# Side-chain swaps in a nanobody against OIG-1

A protein surface that mixes greasy, polar and charged groups poses a chemical problem: a binder has to cover the nonpolar parts without stripping water from polar groups it cannot pair with. This site on OIG-1, an immunoglobulin domain-containing protein from Caenorhabditis elegans, spread such a mixture over strands, loops and a short helix.

Target sequence: KSSHIEDLDFTDHTNGSPKISRSSYFKQDFRLGYKLKLFCESSGNPRPQIVWYHRGVEVNPDHNRTIRFSIHGDTVSSHLEVDPTSIGDKGEYECVATNLKGSRVKKFLTDYQY

Starting nanobody: EVQLLESGGGLVQPGGSLRLSCAASGFLSRFDALSWVRQAPGKGPEWVSGIILLTNQPYYAASVKGRFTISRDNSKNTLYLQMNSLRAEDTAVYYCARRRLDDPSGRYDPRGQGTLVTVSS

A model of the two together, with the target as the first chain:
Amino acid sequence: KSSHIEDLDFTDHTNGSPKISRSSYFKQDFRLGYKLKLFCESSGNPRPQIVWYHRGVEVNPDHNRTIRFSIHGDTVSSHLEVDPTSIGDKGEYECVATNLKGSRVKKFLTDYQY
Amino acid sequence: EVQLLESGGGLVQPGGSLRLSCAASGFLSRFDALSWVRQAPGKGPEWVSGIILLTNQPYYAASVKGRFTISRDNSKNTLYLQMNSLRAEDTAVYYCARRRLDDPSGRYDPRGQGTLVTVSS
Repeated sequence: KSSHIEDLDFTDHTNGSPKISRSSYFKQDFRLGYKLKLFCESSGNPRPQIVWYHRGVEVNPDHNRTIRFSIHGDTVSSHLEVDPTSIGDKGEYECVATNLKGSRVKKFLTDYQY
Repeated sequence: EVQLLESGGGLVQPGGSLRLSCAASGFLSRFDALSWVRQAPGKGPEWVSGIILLTNQPYYAASVKGRFTISRDNSKNTLYLQMNSLRAEDTAVYYCARRRLDDPSGRYDPRGQGTLVTVSS
């Protein structure tokens, strides 16, 4: 039957794909003007990279938003901090952990309180 | 879907260089990985190098690390493999391949025709 796809399938292609080992809880509300902190940790081989999204747009560091990460063996941890927060910081956030073996997405929903 | 077309192969002496191209037609997503895979006569396929579209993180097999460089040109939707310090054992048909990193099967799309690289005196 099919031979060409199997001809290119030469390794344990999913072994080592990212797993989310720890993260903030799904619901993460914040008080306006205060900090919003999100956390995501992934392991995999090769070690994954983490990219953050807010409402479908990649989060890049700026004066109100910092992204820090730390590495320990096969594991990467990433913290997204928004400080100070404004109304526009609510909504859906994602951390996307990826390596050549696969990807994994963890979602968060945030809203503000007065 | 996505179709991939390899080019740039040829005959080269040991120690020489070649640059392979892979033109992609169709839409590539942030969850795609593009790879170069080669198959020498009488041998099974060997993964050579790959790149993740989300991060542009390159990866290399140990046999080619330091000699080959993978890169992309997003404006032309094209993947490249710069091959330097070529050796006879690099002789193979080279294929580019796409897979979805969010696909748990981990299978590559069907391969194209490939491009032949021959390293010989």

The structures and the effects on binding described here were all computed predictions, not measurements. Residues are numbered sequentially along each chain, not by an antibody scheme. Each step altered the reference, meaning the best nanobody so far.

Step 1. F31→Q replaced a CDR1 phenylalanine that lay against the target's V96, S103 and V105. With this swap, the binder was predicted to rank far below the reference. Its position on the target became uncertain, so no new contacts could be trusted. A flexible, polar amide was probably a poor substitute for a ring covering two valines.

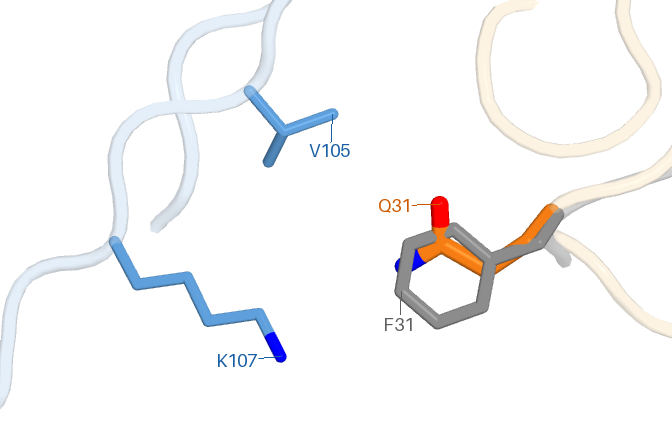
F31→Q near target V105 and K107, with the old binder laid onto the new pose, the old side chain in gray, the new one in orange and target residues in blue. In every panel, a dashed line is a polar contact in that particular model; the text goes by what most predictions agree on, which may be fewer bonds.

Step 2. G106→A added a methyl group to a CDR3 glycine that only grazed target H13. The modelling suggested that the binder might well hold the target much as before, and the reference stood. Alanine found no lasting partner, which may explain the indifference. Elsewhere, binder R30 traded its salt bridge with target E94 for a hydrogen bond to target Y53.

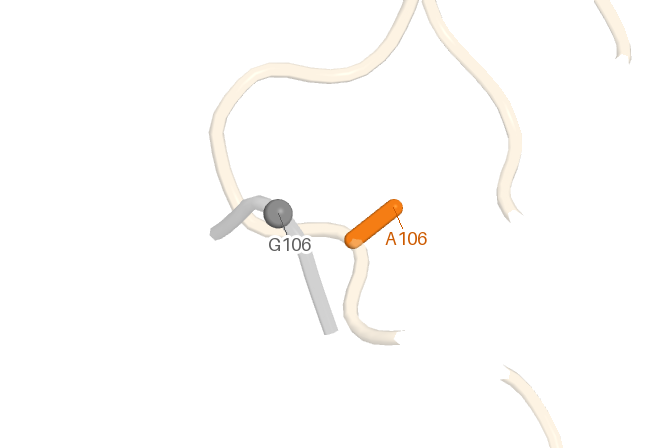
G106→A, with the old binder laid onto the new pose and no target residue near enough to draw.

Step 3. R30→Y changed the CDR1 arginine that rested on target Y53 and paired with target E94. The variant was expected to show far weaker binding than the reference. No dependable bound arrangement emerged. Tyrosine can stack and donate a hydrogen bond, but it presumably could not replace a positive charge beside the glutamate.

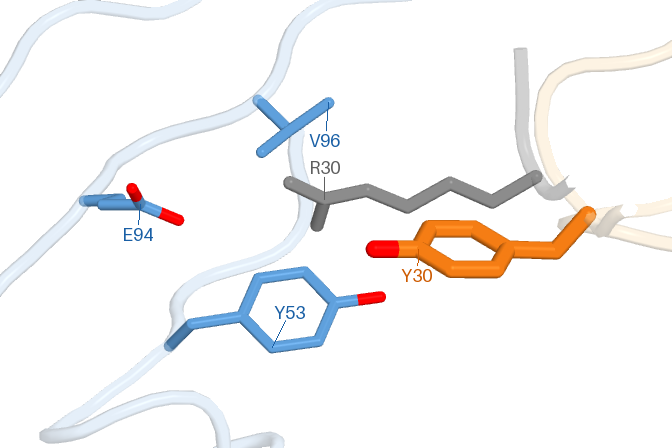
R30→Y with target Y53, E94 and V96.

Step 4. R30→I put a branched hydrocarbon in place of the same arginine, the partner of target Y53 and E94. This binder's computed rank fell far below the reference. Again it could not be placed reliably. With aromatic and aliphatic replacements both faring badly, the position seemed to need arginine's reach and charged, hydrogen-bonding tip.

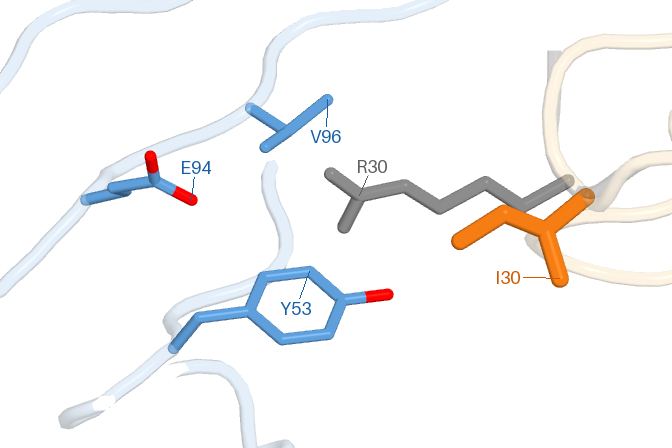
R30→I with target Y53, E94 and V96.

Step 5. R107→F exchanged a CDR3 arginine that brushed target E6 and H13. The binder was predicted to bind about as before, and the swap was not kept. The ring settled against target E6 and binder D109 gained a hydrogen bond to target S2, while binder R99 lost its bonds to the backbone of target L100 and K101. Gains and losses may have cancelled.

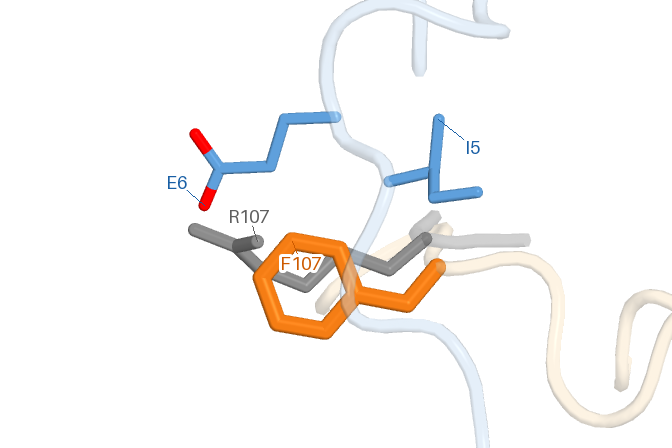
R107→F with target I5 and E6.

Step 6. F31→W enlarged the ring that covered target V96, S103 and V105. The variant showed weaker predicted binding than the reference. Tryptophan still met V96 and S103 but missed V105, and neighboring binder R30 lost its salt bridge. Together with the larger penalty for glutamine, this suggested a patch suited to a nonpolar ring of phenylalanine's size.

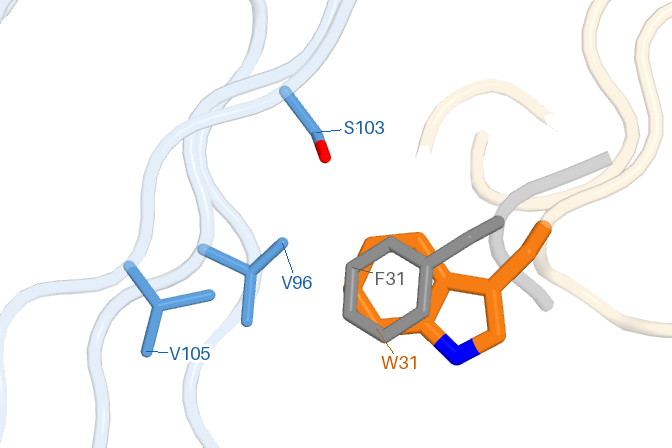
F31→W with target V96, S103 and V105.

Step 7. S105→N/Y108→F altered CDR3, where the serine's backbone had hydrogen-bonded to target H13 and the tyrosine had leaned on target F10. With both swaps, the binder was predicted to rank above the reference and took its place. N105 had no stable contact, but F108 touched target L8 as well as F10, and binder V37 and P45 reached target I5. Dropping the hydroxyl may have suited this greasy cluster, though neither swap could be credited alone.

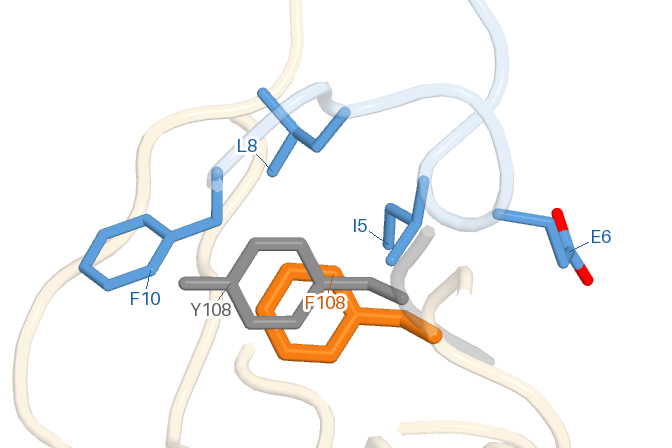
Y108→F with target I5, E6, L8 and F10.

Step 8. T55→L replaced a CDR2 threonine that touched target Q49 and hydrogen-bonded to it. By the calculation, the binder might well bind slightly more avidly, and it became the reference. Leucine stayed against Q49 and extended to target T98, while binder Q57 now supplied a hydrogen bond to Q49. The small gain plausibly came from covering more surface while the glutamine kept a polar partner.

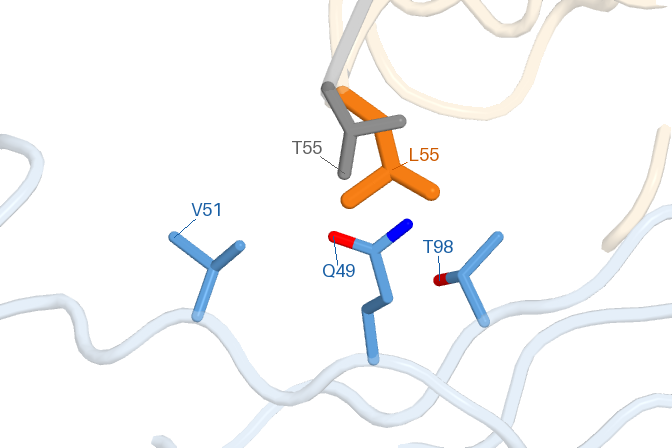
T55→L with target Q49, V51 and T98.

Step 9. R107→K changed an arginine that, in the current reference, formed a salt bridge with target D7. The variant was expected to bind on par with the reference and was set aside. Lysine lay against target E6 instead. Since phenylalanine had also been tolerated, this position appeared to depend little on a particular charge pair.

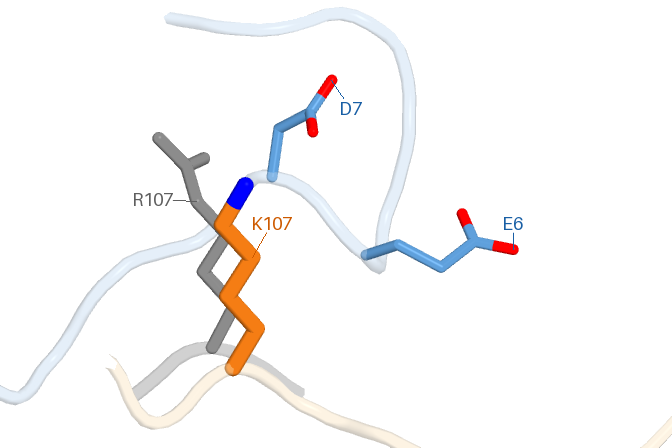
R107→K with target E6 and D7.

Step 10. A33→L lengthened a CDR1 alanine that had no consistent contact with the target. The binder's predicted rank rose above the reference, and the swap was carried forward. Leucine reached target F10 and L100, with no other contacts changing. It probably filled space between two nonpolar side chains that a methyl group was too short to span.

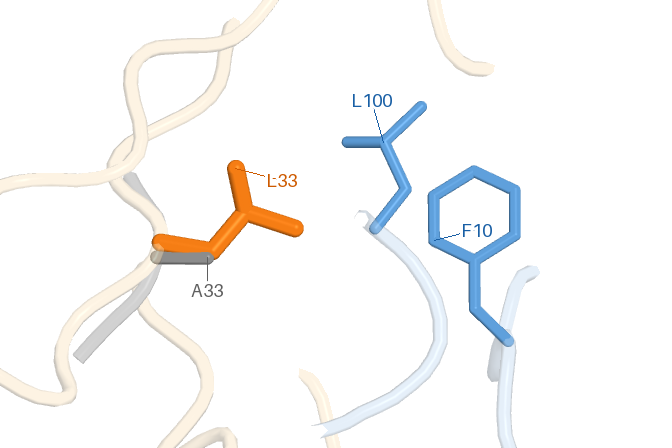
A33→L with target F10 and L100.

Step 11. R30→M/D102→T removed the arginine engaging target Y53 and E94, along with a CDR3 aspartate that skimmed target S103. The binder was modelled as binding far less avidly than the reference. Methionine hardly reached Y53, threonine found no regular partner, and binder L33 came away from target F10 and L100. Losing arginine was the likely cause given steps 3 and 4, although a share for D102→T could not be excluded.

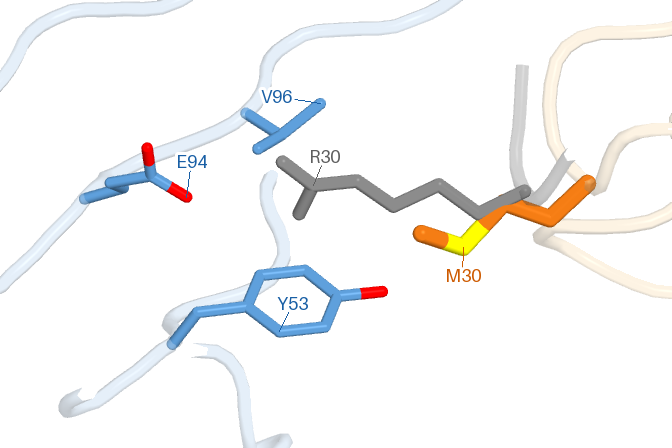
R30→M with target Y53, E94 and V96.

Step 12. L101→T replaced a CDR3 leucine that sat on target G102 and bonded backbone to backbone with target S103. Predicted binding was probably weaker than that of the reference, which stayed. Threonine kept both contacts and added a hydrogen bond to S103, but the binder shifted, parting its L33 from target F10 and its V37 from target L8. The extra bond and new contacts elsewhere may not have repaid the disturbed packing.

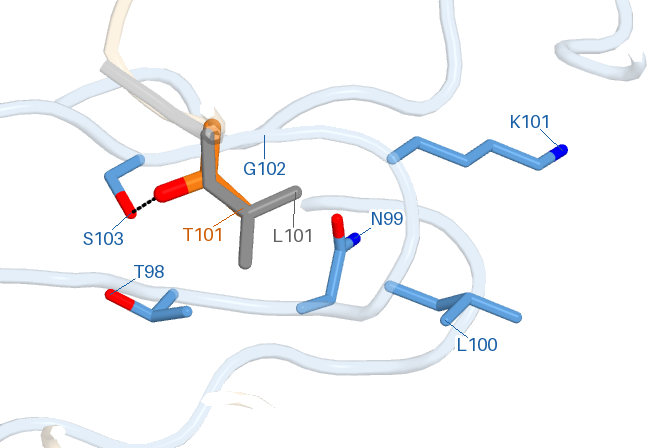
L101→T with the target stretch from T98 to S103.

Step 13. F108→Y restored the hydroxyl on the ring touching target L8 and F10. The binder was predicted to rank alongside the reference, so phenylalanine remained. Tyrosine contacted target F10 and T11. Either ring seemed adequate in this background, which cautioned against assigning the gain in step 7 to Y108→F alone.

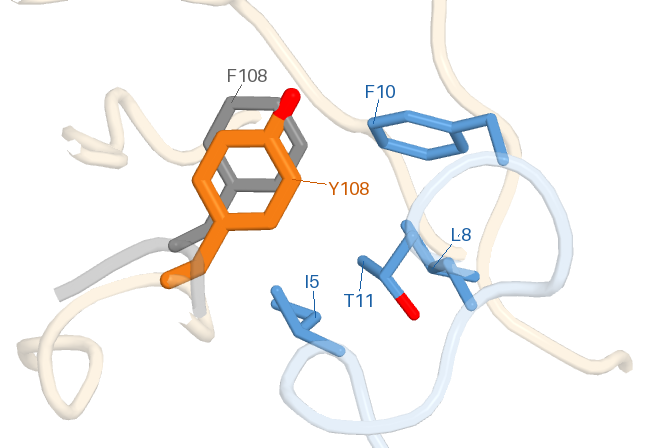
F108→Y with target I5, L8, F10 and T11.

Step 14. P58→T/G106→A changed a CDR2 proline with no persistent target contact and a glycine lightly touching target T11. The binder was expected to bind much as before, and neither swap was retained. Neither new residue held on to the target, consistent with peripheral roles. Binder R99 and L101 picked up target H13 while binder L33 and F108 lost target F10, perhaps an even trade.

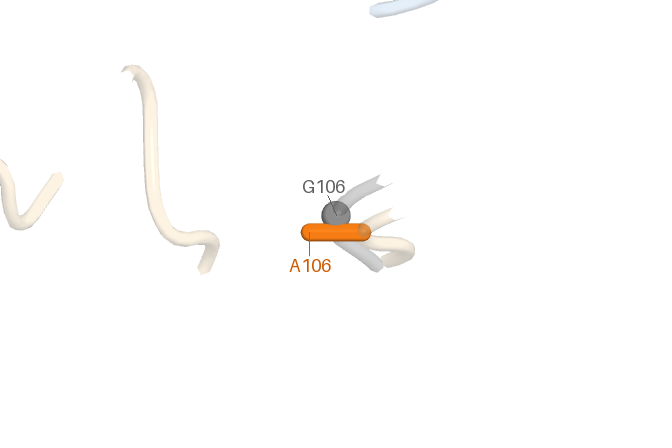
G106→A, with no target residue close enough to show.

Step 15. R99→Y replaced a CDR3 arginine that hydrogen-bonded to target T11 and the backbone of target K101. The variant's computed binding was on par with the reference, which was kept. Tyrosine lay against target F10 and H13 and hydrogen-bonded to the histidine, while binder R111 gained a salt bridge with target E6. One set of interactions apparently stood in for another.

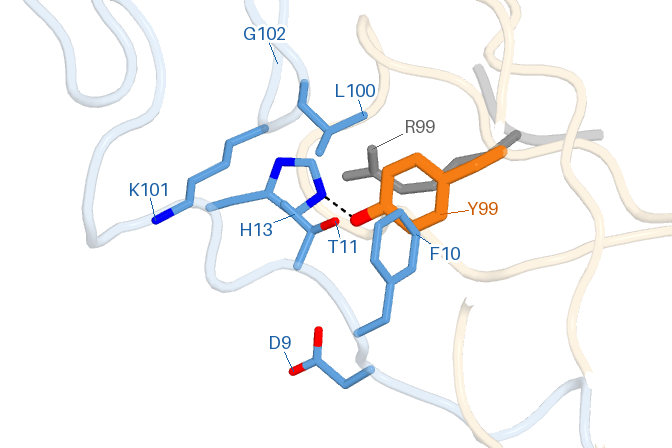
R99→Y with nearby target residues including F10, T11, H13 and K101.

The best design overall was the reference from step 10, carrying A33→L/T55→L/S105→N/Y108→F. It was predicted to be a far better binder than the starting nanobody, and its interface was modelled with confidence.

Final sequence: EVQLLESGGGLVQPGGSLRLSCAASGFLSRFDLLSWVRQAPGKGPEWVSGIILLLNQPYYAASVKGRFTISRDNSKNTLYLQMNSLRAEDTAVYYCARRRLDDPNGRFDPRGQGTLVTVSS

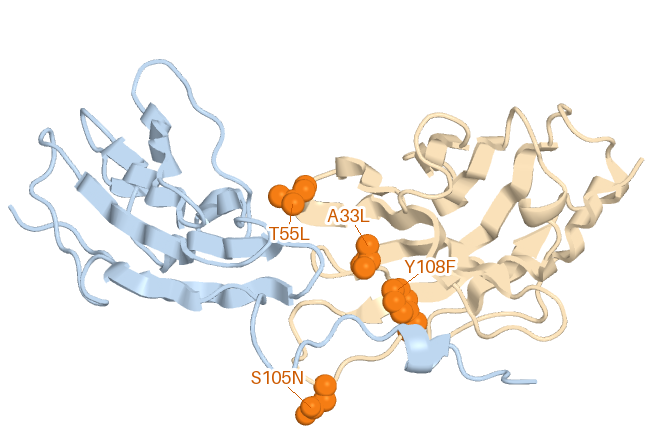
The whole final complex, with the target in pale blue, the binder in pale orange and the side chains that differ from the start as orange spheres.

For this target, the predictions favored broad nonpolar cover of I5, L8, F10 and L100. Binder L33 and W47 spanned target F10 and L100, framework residues V37, P45 and Y95 met the target's helix, and binder position 108 accepted phenylalanine or tyrosine. On the target's strands, they favored arginine at binder position 30 beside target Y53 and E94, and phenylalanine at 31 over target S103 and V105. Leucine at binder position 55 was slightly preferred, with binder Q57 bonding to target Q49, and leucine was probably better than threonine at binder position 101, where the two backbones paired.

Binder positions 58, 99, 106 and 107 tolerated the swaps tried without predicted benefit. The changes to avoid were an uncharged replacement for binder R30 and a polar or oversized one for binder F31. An added hydrogen bond was no assurance of better predicted binding when the surrounding packing moved.